# Side-chain replacements in a minibinder against the Clp protease proteolytic subunit

The target is the ATP-dependent Clp protease proteolytic subunit from Hyphomicrobiales.

Target sequence: MDELPPYVISGDRGGRVIERVNTALDVADSGRLVRIEGLCASACTVYLALTRVNRVCLGPGAVLAFHQTTDIKTGKTNPKANRIVLSLYPASVQNWIKARGGLTAKLLVMDFAEARKHVRVCP

Starting binder: DEEEEFESLLALLRAAVRRYRDFFDAAADGEDEEEVRRRGAGVRRRFLRRLRRILRRLFRLISDDFVDDFQ

Predicted starting complex, target first:
């Protein structure tokens, strides 16, 4: 049993934050390489947050997109949830988001050209 | 007080995340391979366990039901 296959993200629009955090922590604990080869938006970006820097990489089709969380029951954002999520990202990504107003209803998009400034490119 | 507990847990989270990333940055600086291997194997698992505990407490404190999806 050699290395586990990579965990490939080719299109992930997000979902429930807690569920994604648990999955990302499981993937990080497994040691699998995380390859972001397409859209990774919203809660998906937790994989970027919770995977060590040398175990996550971008394919040329990668797009990262960030915005606020929403409470399922009320439909409104919760600043505390947003502060938790923001705290998880690498420092350069946190700074990039903060410079653009933080996690709000506005979708902040890193295309591949921007994202590769923060995350290594897959071999 | 919930506000004090939240701020305390968030501070612990930030410290734990910083240590997790600092460990991997130090490993990237060309440290002894045997020391990196030994430190990495044990430290990674402990870090992820600690992160999971802190995150679980934080999300329980503020809500179990948040979404972040893109249409």
């Amino acid at each position: 049993m050699d290395e586990l296959p990579p965990y490939v993200i080719s299109g992930d629009r997000g979902g429930r934050v807690i569920e994604r955090v648990n999955t990302a922590l499981d993937v990080a604990d497994s040691g699998r390489l995380v390859r972001i080869e397409g859209l990774c938006a919203s809660a998906c970006t937790v994989y970027l947050a919770l995977t060590r820097v040398n175990r996550v990489c971008l394919g040329p089709g990668a797009v990262l997109a960030f915005h606020q969380t929403t409470d399922i029951k009320t439909g409104k954002t919760n600043p505390k949830a947003n502060r938790i999520v923001l705290s998880l990202y690498p420092a350069s990504v946190q700074n990039w988001i903060k410079a653009r107003g933080g996690l709000t209803a506005k979708l902040l998009v890193m295309d591949f050209a921007e994202a590769r400034k923060h995350v290594r490119v897959c071999p | 007080d919930e506000e004090e507990e939240f701020e305390s847990l968030l501070a612990l989270l930030r410290a734990a995340v910083r240590r997790y990333r600092d460990f991997f940055d130090a490993a990237a600086d060309g440290e002894d391979e045997e020391e990196v291997r030994r430190r990495g194997a044990g430290v990674r698992r402990r870090f992820l366990r600690r992160l999971r505990r802190i995150l679980r407490r934080l999300f329980r404190l503020i809500s179990d039901d948040f979404v972040d999806d893109f249409q």

Every structure here, and every gain, loss or lack of change, comes from computation rather than measurement.

## Trial 1

The binder takes E33D and R37N in helix 2, plus Q71R at its tail. E33 and R37 have no lasting target contact, and Q71 only grazes target R13.

The modelled interaction is essentially unchanged, so the starting binder remains the working design. D33 forms salt bridges with target R52 and R55, N37 hydrogen-bonds to the target G31 backbone, and the R71 backbone bonds to target R13. These pairings look sensible but bring no net benefit here.

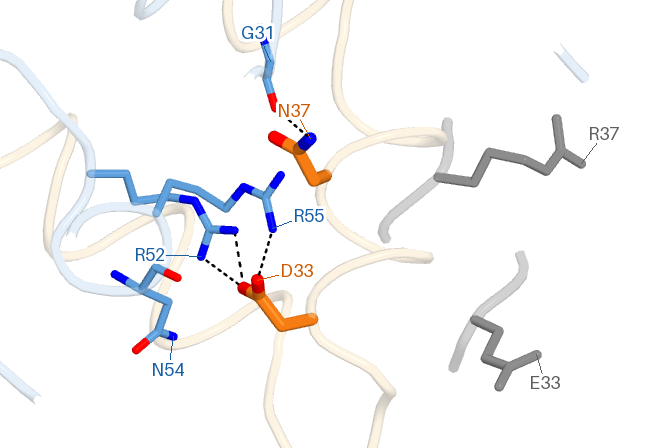
R37N and E33D near target G31, R52 and R55, with old side chains gray, new ones orange and target residues blue. Each close-up shows one of several predicted models, with close polar atoms joined by dashes; some don't hold up in repeat predictions, and the text doesn't count them.

## Trial 2

The replacements are L58F, F66H and F70R. In helix 2, L58 rests on target I84. F66, in the binder's strand, contacts target V17, T69 and A81, while F70, in the tail loop, lies against target R13 and L107.

The result is a large predicted loss. The variant cannot be placed reliably, so there are no new contacts to read. Swapping two phenylalanines for polar side chains may remove important nonpolar packing, though L58F could also contribute.

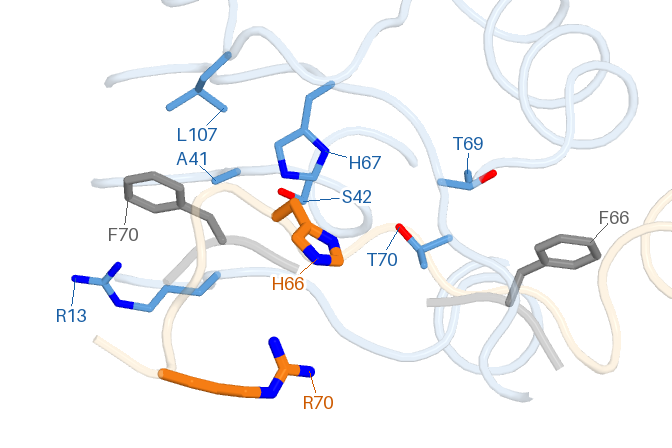
F66H and F70R overlaid on the earlier pose, near target R13, T69 and L107.

## Trial 3

This trial combines F6L, R14K, L48M and D68I. In helix 1, F6 touches target K80 and I84, and R14 hydrogen-bonds to target S87. L48 in helix 2 meets target A28 and D29. Just past the strand, D68 hydrogen-bonds to target G15, S42, A43 and H67.

Together they are predicted to be very damaging, and no trustworthy pose emerges. D68I is the main suspect, since isoleucine cannot make side-chain hydrogen bonds in that polar site, but it is not tested alone.

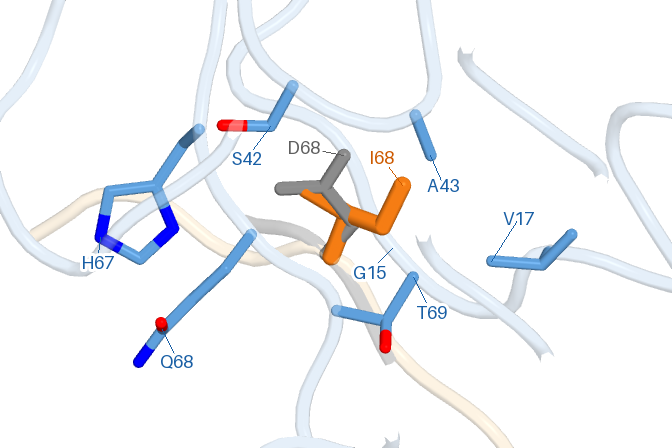
D68I beside target G15, S42, A43 and H67.

## Trial 4

Next come L10M, L55F and D69A. L10 in helix 1 sits against target R83 and I84, L55 in helix 2 against target L88, and D69 in the tail against target G14.

The modelled interaction gets weaker. M10 keeps the same partners, A69 loses target G14, and F55 spreads across target V21, L25, L50, I84 and L88. Binder R14 also loses its bond to target S87. The bulky ring may disturb how the helices sit, despite reaching more hydrophobic surface.

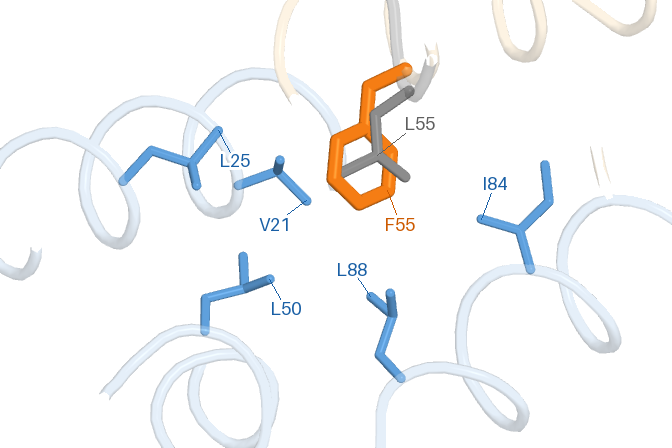
L55F among target V21, L25, L50, I84 and L88.

## Trial 5

Y20F, L48K, R52L and D68E go in together. Y20 in helix 1 hydrogen-bonds to the target L50 backbone, and L48 contacts target A28 and D29. Binder R52 in helix 2 pairs with target D26, while D68 bonds to target S42 and H67.

This set is predicted to diminish binding. K48 gains salt bridges to target D26 and D29, but F20 and L52 cannot make their predecessors' polar contacts. E68 drops the bonds to target S42 and H67, which suggests that the site needs the right length as much as the right charge.

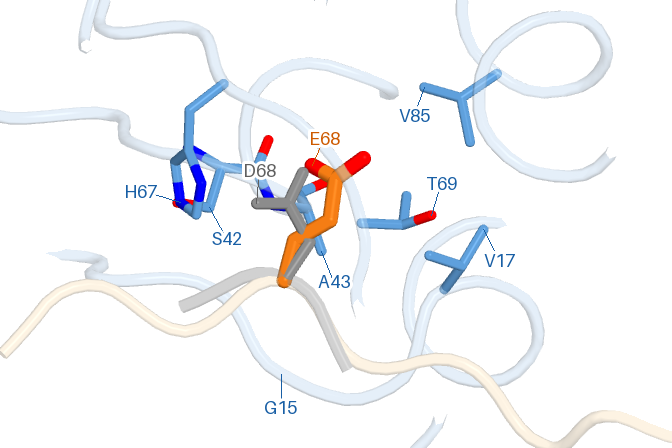
D68E with target G15, S42, A43 and H67.

## Trial 6

The binder receives V17T, F24M, R52Y and F66M. In helix 1, V17 skims target S87 and L88, and F24 leans on target R52. Binder R52 pairs with target D26, and F66 lies against target V17, T69 and A81.

The combination is predicted to be tolerated, without improving on the working design. T17 hydrogen-bonds to target R52, M24 loses contact, and Y52 touches target L25 without the salt bridge. M66 keeps the backbone bond to target V17 and extends to target D71 and N78, so a flexible hydrophobic side chain can apparently stand in for the ring.

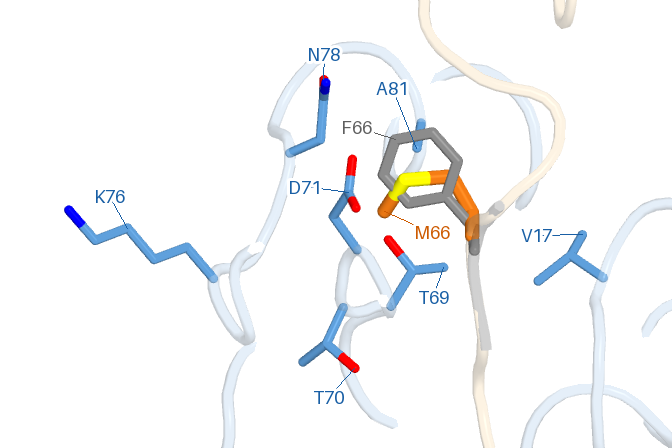
F66M near target V17, T69, N78 and A81.

## Trial 7

Here the replacements are R52Y, L58F, V67L and D68T. Binder R52 contacts target L25 and D26, and L58 contacts target I84. V67 pairs its backbone with target T70, next to D68 in the polar site at target S42.

The modelled interaction gets much weaker. The pose shifts, and although Y52 and F58 still reach the target, L67 and T68 both disengage. R52Y was accommodated in trial 6, so suspicion falls on the other replacements, especially those at the end of the strand.

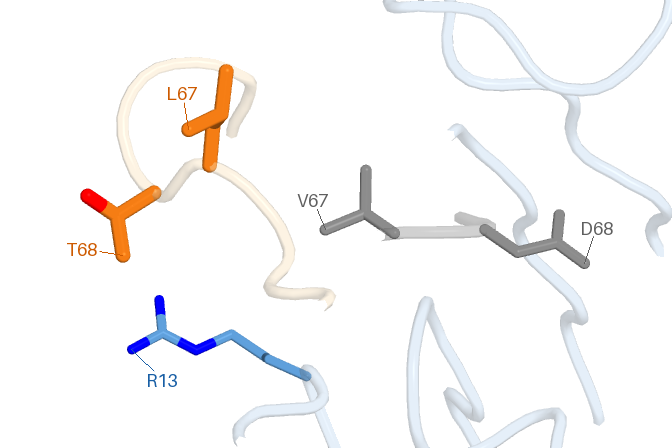
D68T and V67L near target R13, with the old binder overlaid on the new pose.

## Trial 8

L12Q in helix 1 accompanies E33D, R37N and L51I in helix 2. None of the original residues is in steady contact with the target.

This brings a predicted gain and becomes the working design. D33 and N37 repeat their trial 1 contacts, and binder E34 now also pairs with target R55. Q12 stays off the target, while I51 brushes target L25 and L50. Acidic side chains suit this arginine-rich patch, but the same pair gave no gain in trial 1, so its contacts alone do not explain the result.

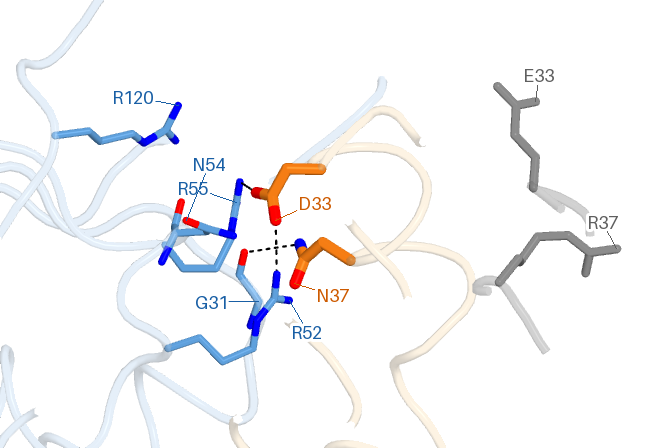
E33D and R37N overlaid near target G31, R52 and R55.

## Trial 9

The working design now takes E34A, D64L, V67R and D68S. E34 pairs with target R55 but lies near the like-charged target E3. In the strand, D64 pairs with target K73 and V67 touches target G15 and I72. D68 bonds to target S42 and H67.

These changes are predicted to be harmless, and none is kept. A34 sheds both the attraction and the repulsion, L64 finds target I18, and R67 preserves the backbone pairing with target T70. S68 bonds to the target Q68 backbone, suggesting that a small, unbranched polar residue can replace aspartate.

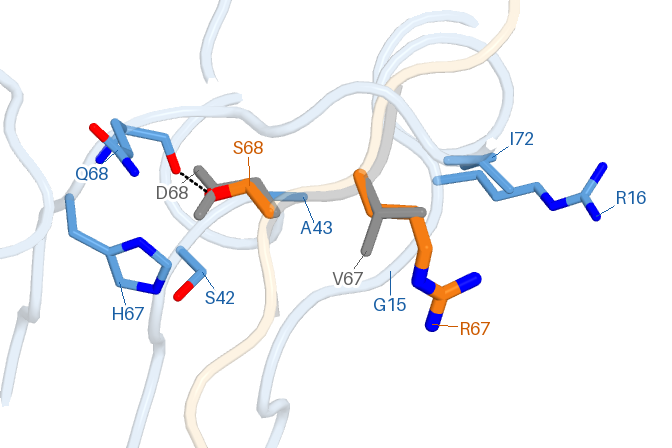
D68S and V67R among target R16, S42, Q68 and I72.

## Trial 10

This trial introduces L13I, Y20R, D64N and D65L. In helix 1, L13 touches target L88 and Y20 touches target R52. D64 and D65 form salt bridges with target K73 and R16, respectively.

A large predicted loss follows. I13 keeps its partner and N64 bonds to target D71, but both salt bridges disappear. R20 bonds to the target A49 backbone, while binder R21 loses its bonds to target A49, L88 and Y89. Giving up D64 was tolerated in trial 9, so the lost D65 charge and the displaced R21 are likelier causes.

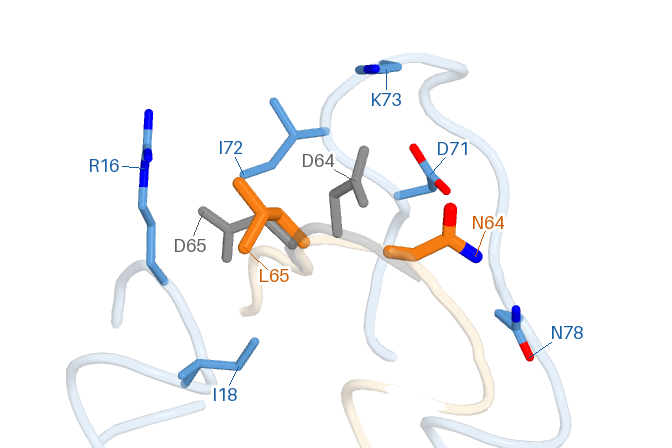
D65L and D64N near target R16, D71, I72 and K73.

## Trial 11

D1S, R44Q and Q71R are tried. The terminal residues D1 and Q71 make no stable contact, while R44 in helix 2 bonds to the backbone of target A28 and D29.

Predicted binding holds about level, and the working design stays. S1 remains free, and the R71 backbone bonds to target R13. Q44 keeps target A28 and adds target R52, which loses its salt bridge to binder D33. The polar exchanges may simply cancel.

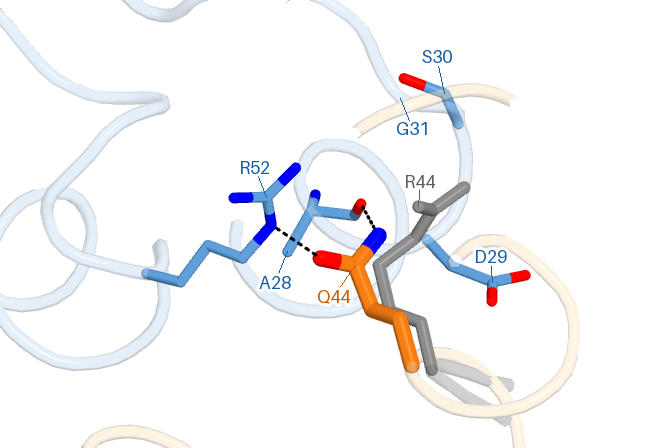
R44Q beside target A28, D29 and R52.

## Trial 12

The replacements are E7Q, R21A, L55A and V67A. In helix 1, E7 pairs with target R83, and R21 bonds to the backbone of target A49, L88 and Y89. L55 lightly contacts the hydrophobic patch around target L88, and V67 touches target G15 and I72.

They are predicted to diminish binding sharply. Q7 and A21 lose contact, A55 only grazes target V21, and A67 keeps its backbone pairing but loses target G15. Stripping out R21's hydrogen bonds is a plausible cause, though every position gives something up.

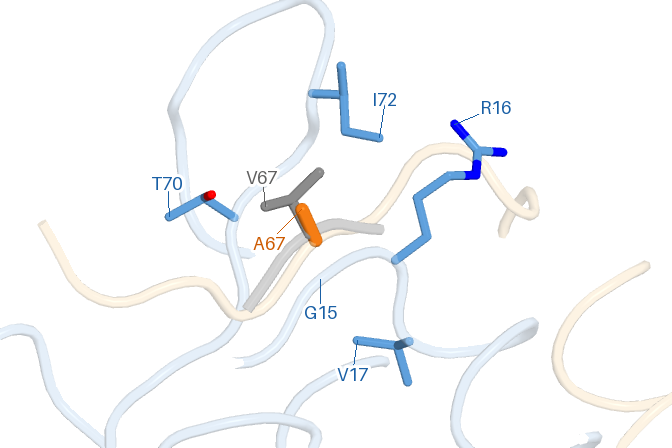
V67A with target G15, T70 and I72.

## Trial 13

Y20D, R21I and R38Y come next. Y20 lies against target R52, R21 bonds to the target backbone at A49, L88 and Y89, and R38 in helix 2 has no steady partner.

The set is predicted to be harmful. D20 forms a salt bridge with target R52, I21 touches the same arginine, and Y38 makes no contact. R21's hydrogen bonds vanish, along with the salt bridges from binder D33 and E34. The new charge pair seems to be poor compensation.

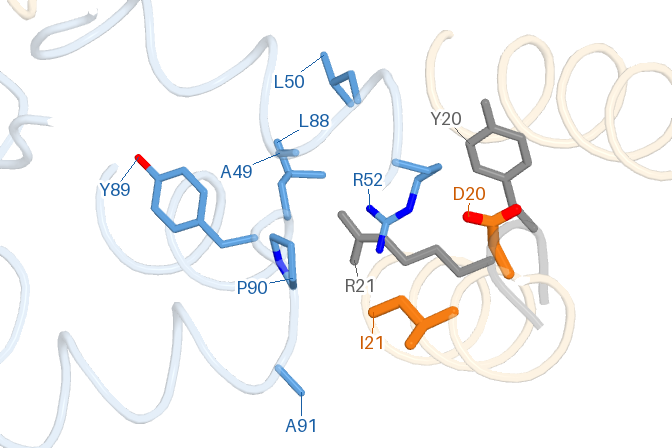
R21I and Y20D near target A49, R52, L88 and Y89.

## Trial 14

This trial makes D25A, V36I and D64G. D25 in helix 1 skims target V53 and N54, V36 in helix 2 has no lasting contact, and D64 pairs with target K73.

The modelled interaction gets stronger, and all three replacements enter the working design. A25 is clear of the target, I36 brushes target R52, and G64 brushes target I18 and D71. Binder Y20 now bonds to the backbone of target L50 and R52. Glycine may ease the turn into the strand, but no single replacement can be credited.

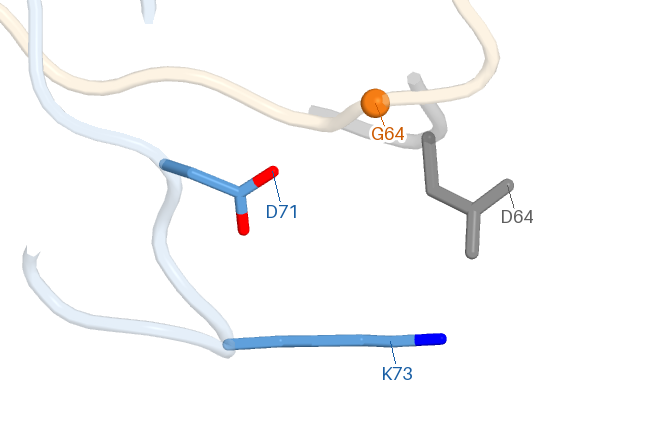
D64G near target D71 and K73.

## Trial 15

R53S, D68S and Q71R are combined. R53 in helix 2 has no steady partner, D68 bonds to target S42 and H67, and Q71 grazes target R13.

There is no predicted gain or loss to speak of, so nothing carries forward. Positions 53 and 71 stay peripheral. S68 keeps the backbone bonds to target G15 and A43 and again reaches target Q68, reinforcing the idea that this site does not require a charge.

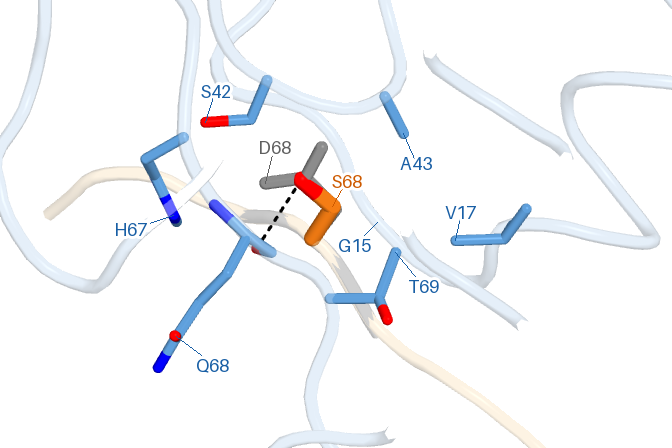
D68S among target G15, S42, A43 and Q68.

## Trial 16

The binder takes N37Q, L48R, I62Q and F66N. N37 bonds to the target G31 backbone, and L48 meets target A28 and D29. I62, late in helix 2, touches target K80 and A81, while F66 lies against target V17, N78 and A81.

The outcome is a predicted loss. The pose moves, Q37 and N66 disengage, and Q62 retains only target K80, although R48 pairs with target D29. Considering histidine and methionine earlier, position 66 appears to need a hydrophobic side chain.

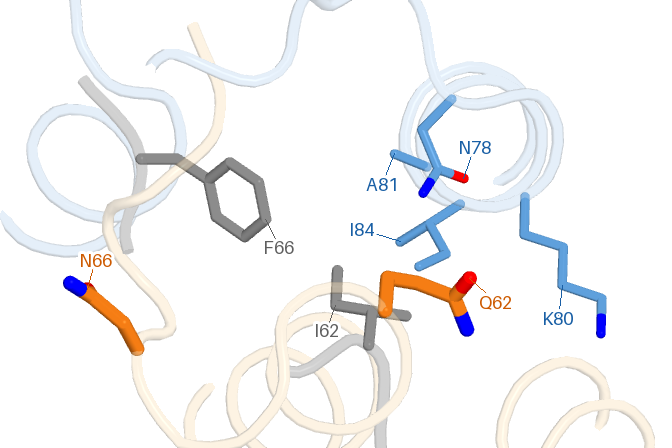
F66N and I62Q overlaid near target N78, K80, A81 and I84.

## Trial 17

R52F, L55F and I62L all fall in helix 2. Binder R52 contacts target L25 and D26, L55 contacts target L88, and I62 contacts target K80 and A81.

Binding is predicted to weaken. L62 keeps its partners, and F52 trades the salt bridge for contact with target V21 and N22. F55 reaches target V17, I18 and V21, while binder F59 loses target I18. As in trial 4, a ring at 55 may crowd the interface.

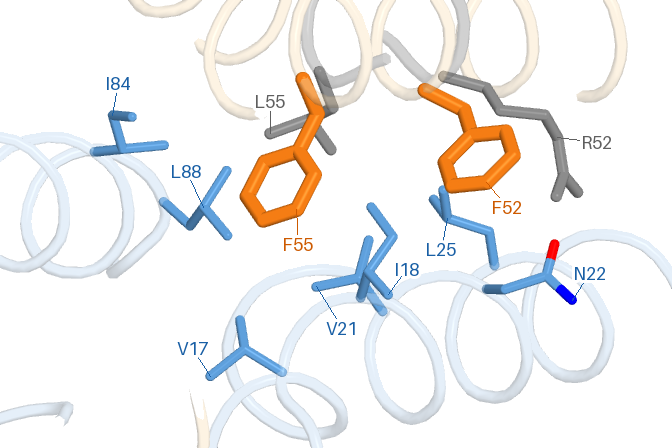
L55F and R52F near target I18, V21, L25 and L88.

## Trial 18

The replacements are A28I, N37D and F70V. A28, in the loop between the helices, grazes target N54. N37 bonds to the target G31 backbone, and F70 lies against target R13 and L107.

They are predicted to be damaging, so the working design stands. I28 settles against target N54, D37 swaps the G31 bond for a salt bridge with target R52, and V70 still touches target R13 and L107. Valine may fill that site less well, but the contacts give no clear explanation.

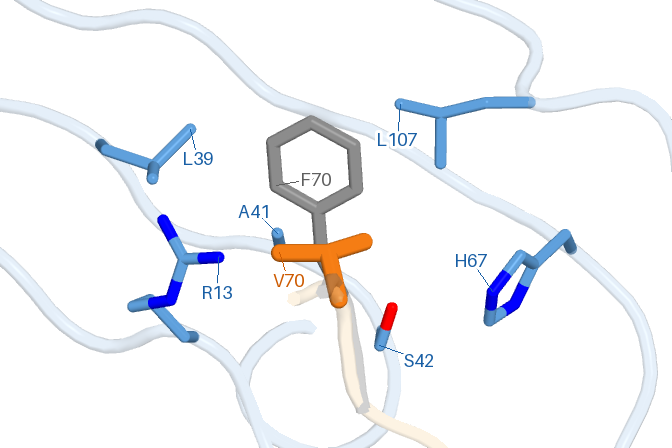
F70V among target R13, A41 and L107.

## What this target wants from a binder

The best design comes from trial 14 and carries L12Q, D25A, E33D, V36I, R37N, L51I and D64G. Its modelled interaction is much stronger than the starting binder's, and its pose is confidently predicted.

Final binder: DEEEEFESLLAQLRAAVRRYRDFFAAAADGEDDEEINRRGAGVRRRFLRRIRRILRRLFRLISGDFVDDFQ

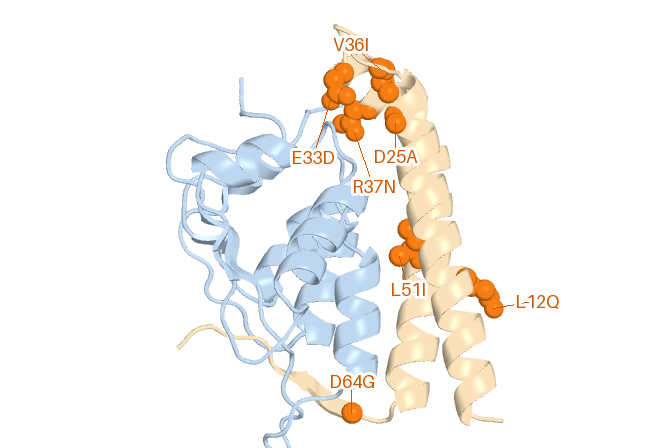
The final complex, with the target pale blue, the binder pale orange and side chains that differ from the start as orange spheres.

The predictions favor preserving the core contacts and refining their edges, although grouped replacements leave individual roles uncertain. Binder residues 65 to 70 run along the target through backbone hydrogen bonds. They do best with an acid at 65 facing target R16, phenylalanine or methionine at 66, aspartate or serine at 68, and phenylalanine at 70.

On the helices, the favored arrangement keeps hydrophobic F6, L10, L13, L55, L58, F59 and I62 against the target surface around I18, A81, I84 and L88. Binder Y20 and R21 supply hydrogen bonds to the target backbone, and every variant replacing either fares worse. Binder D33, E34 and N37 complement the patch around target R52 and R55, while position 64 can do without its salt bridge.

The predictions argue against aromatic rings at binder 55 or 58, polar residues at 66, and longer or beta-branched side chains at 68. They also discourage adding a salt bridge at the expense of existing hydrogen bonds or packing.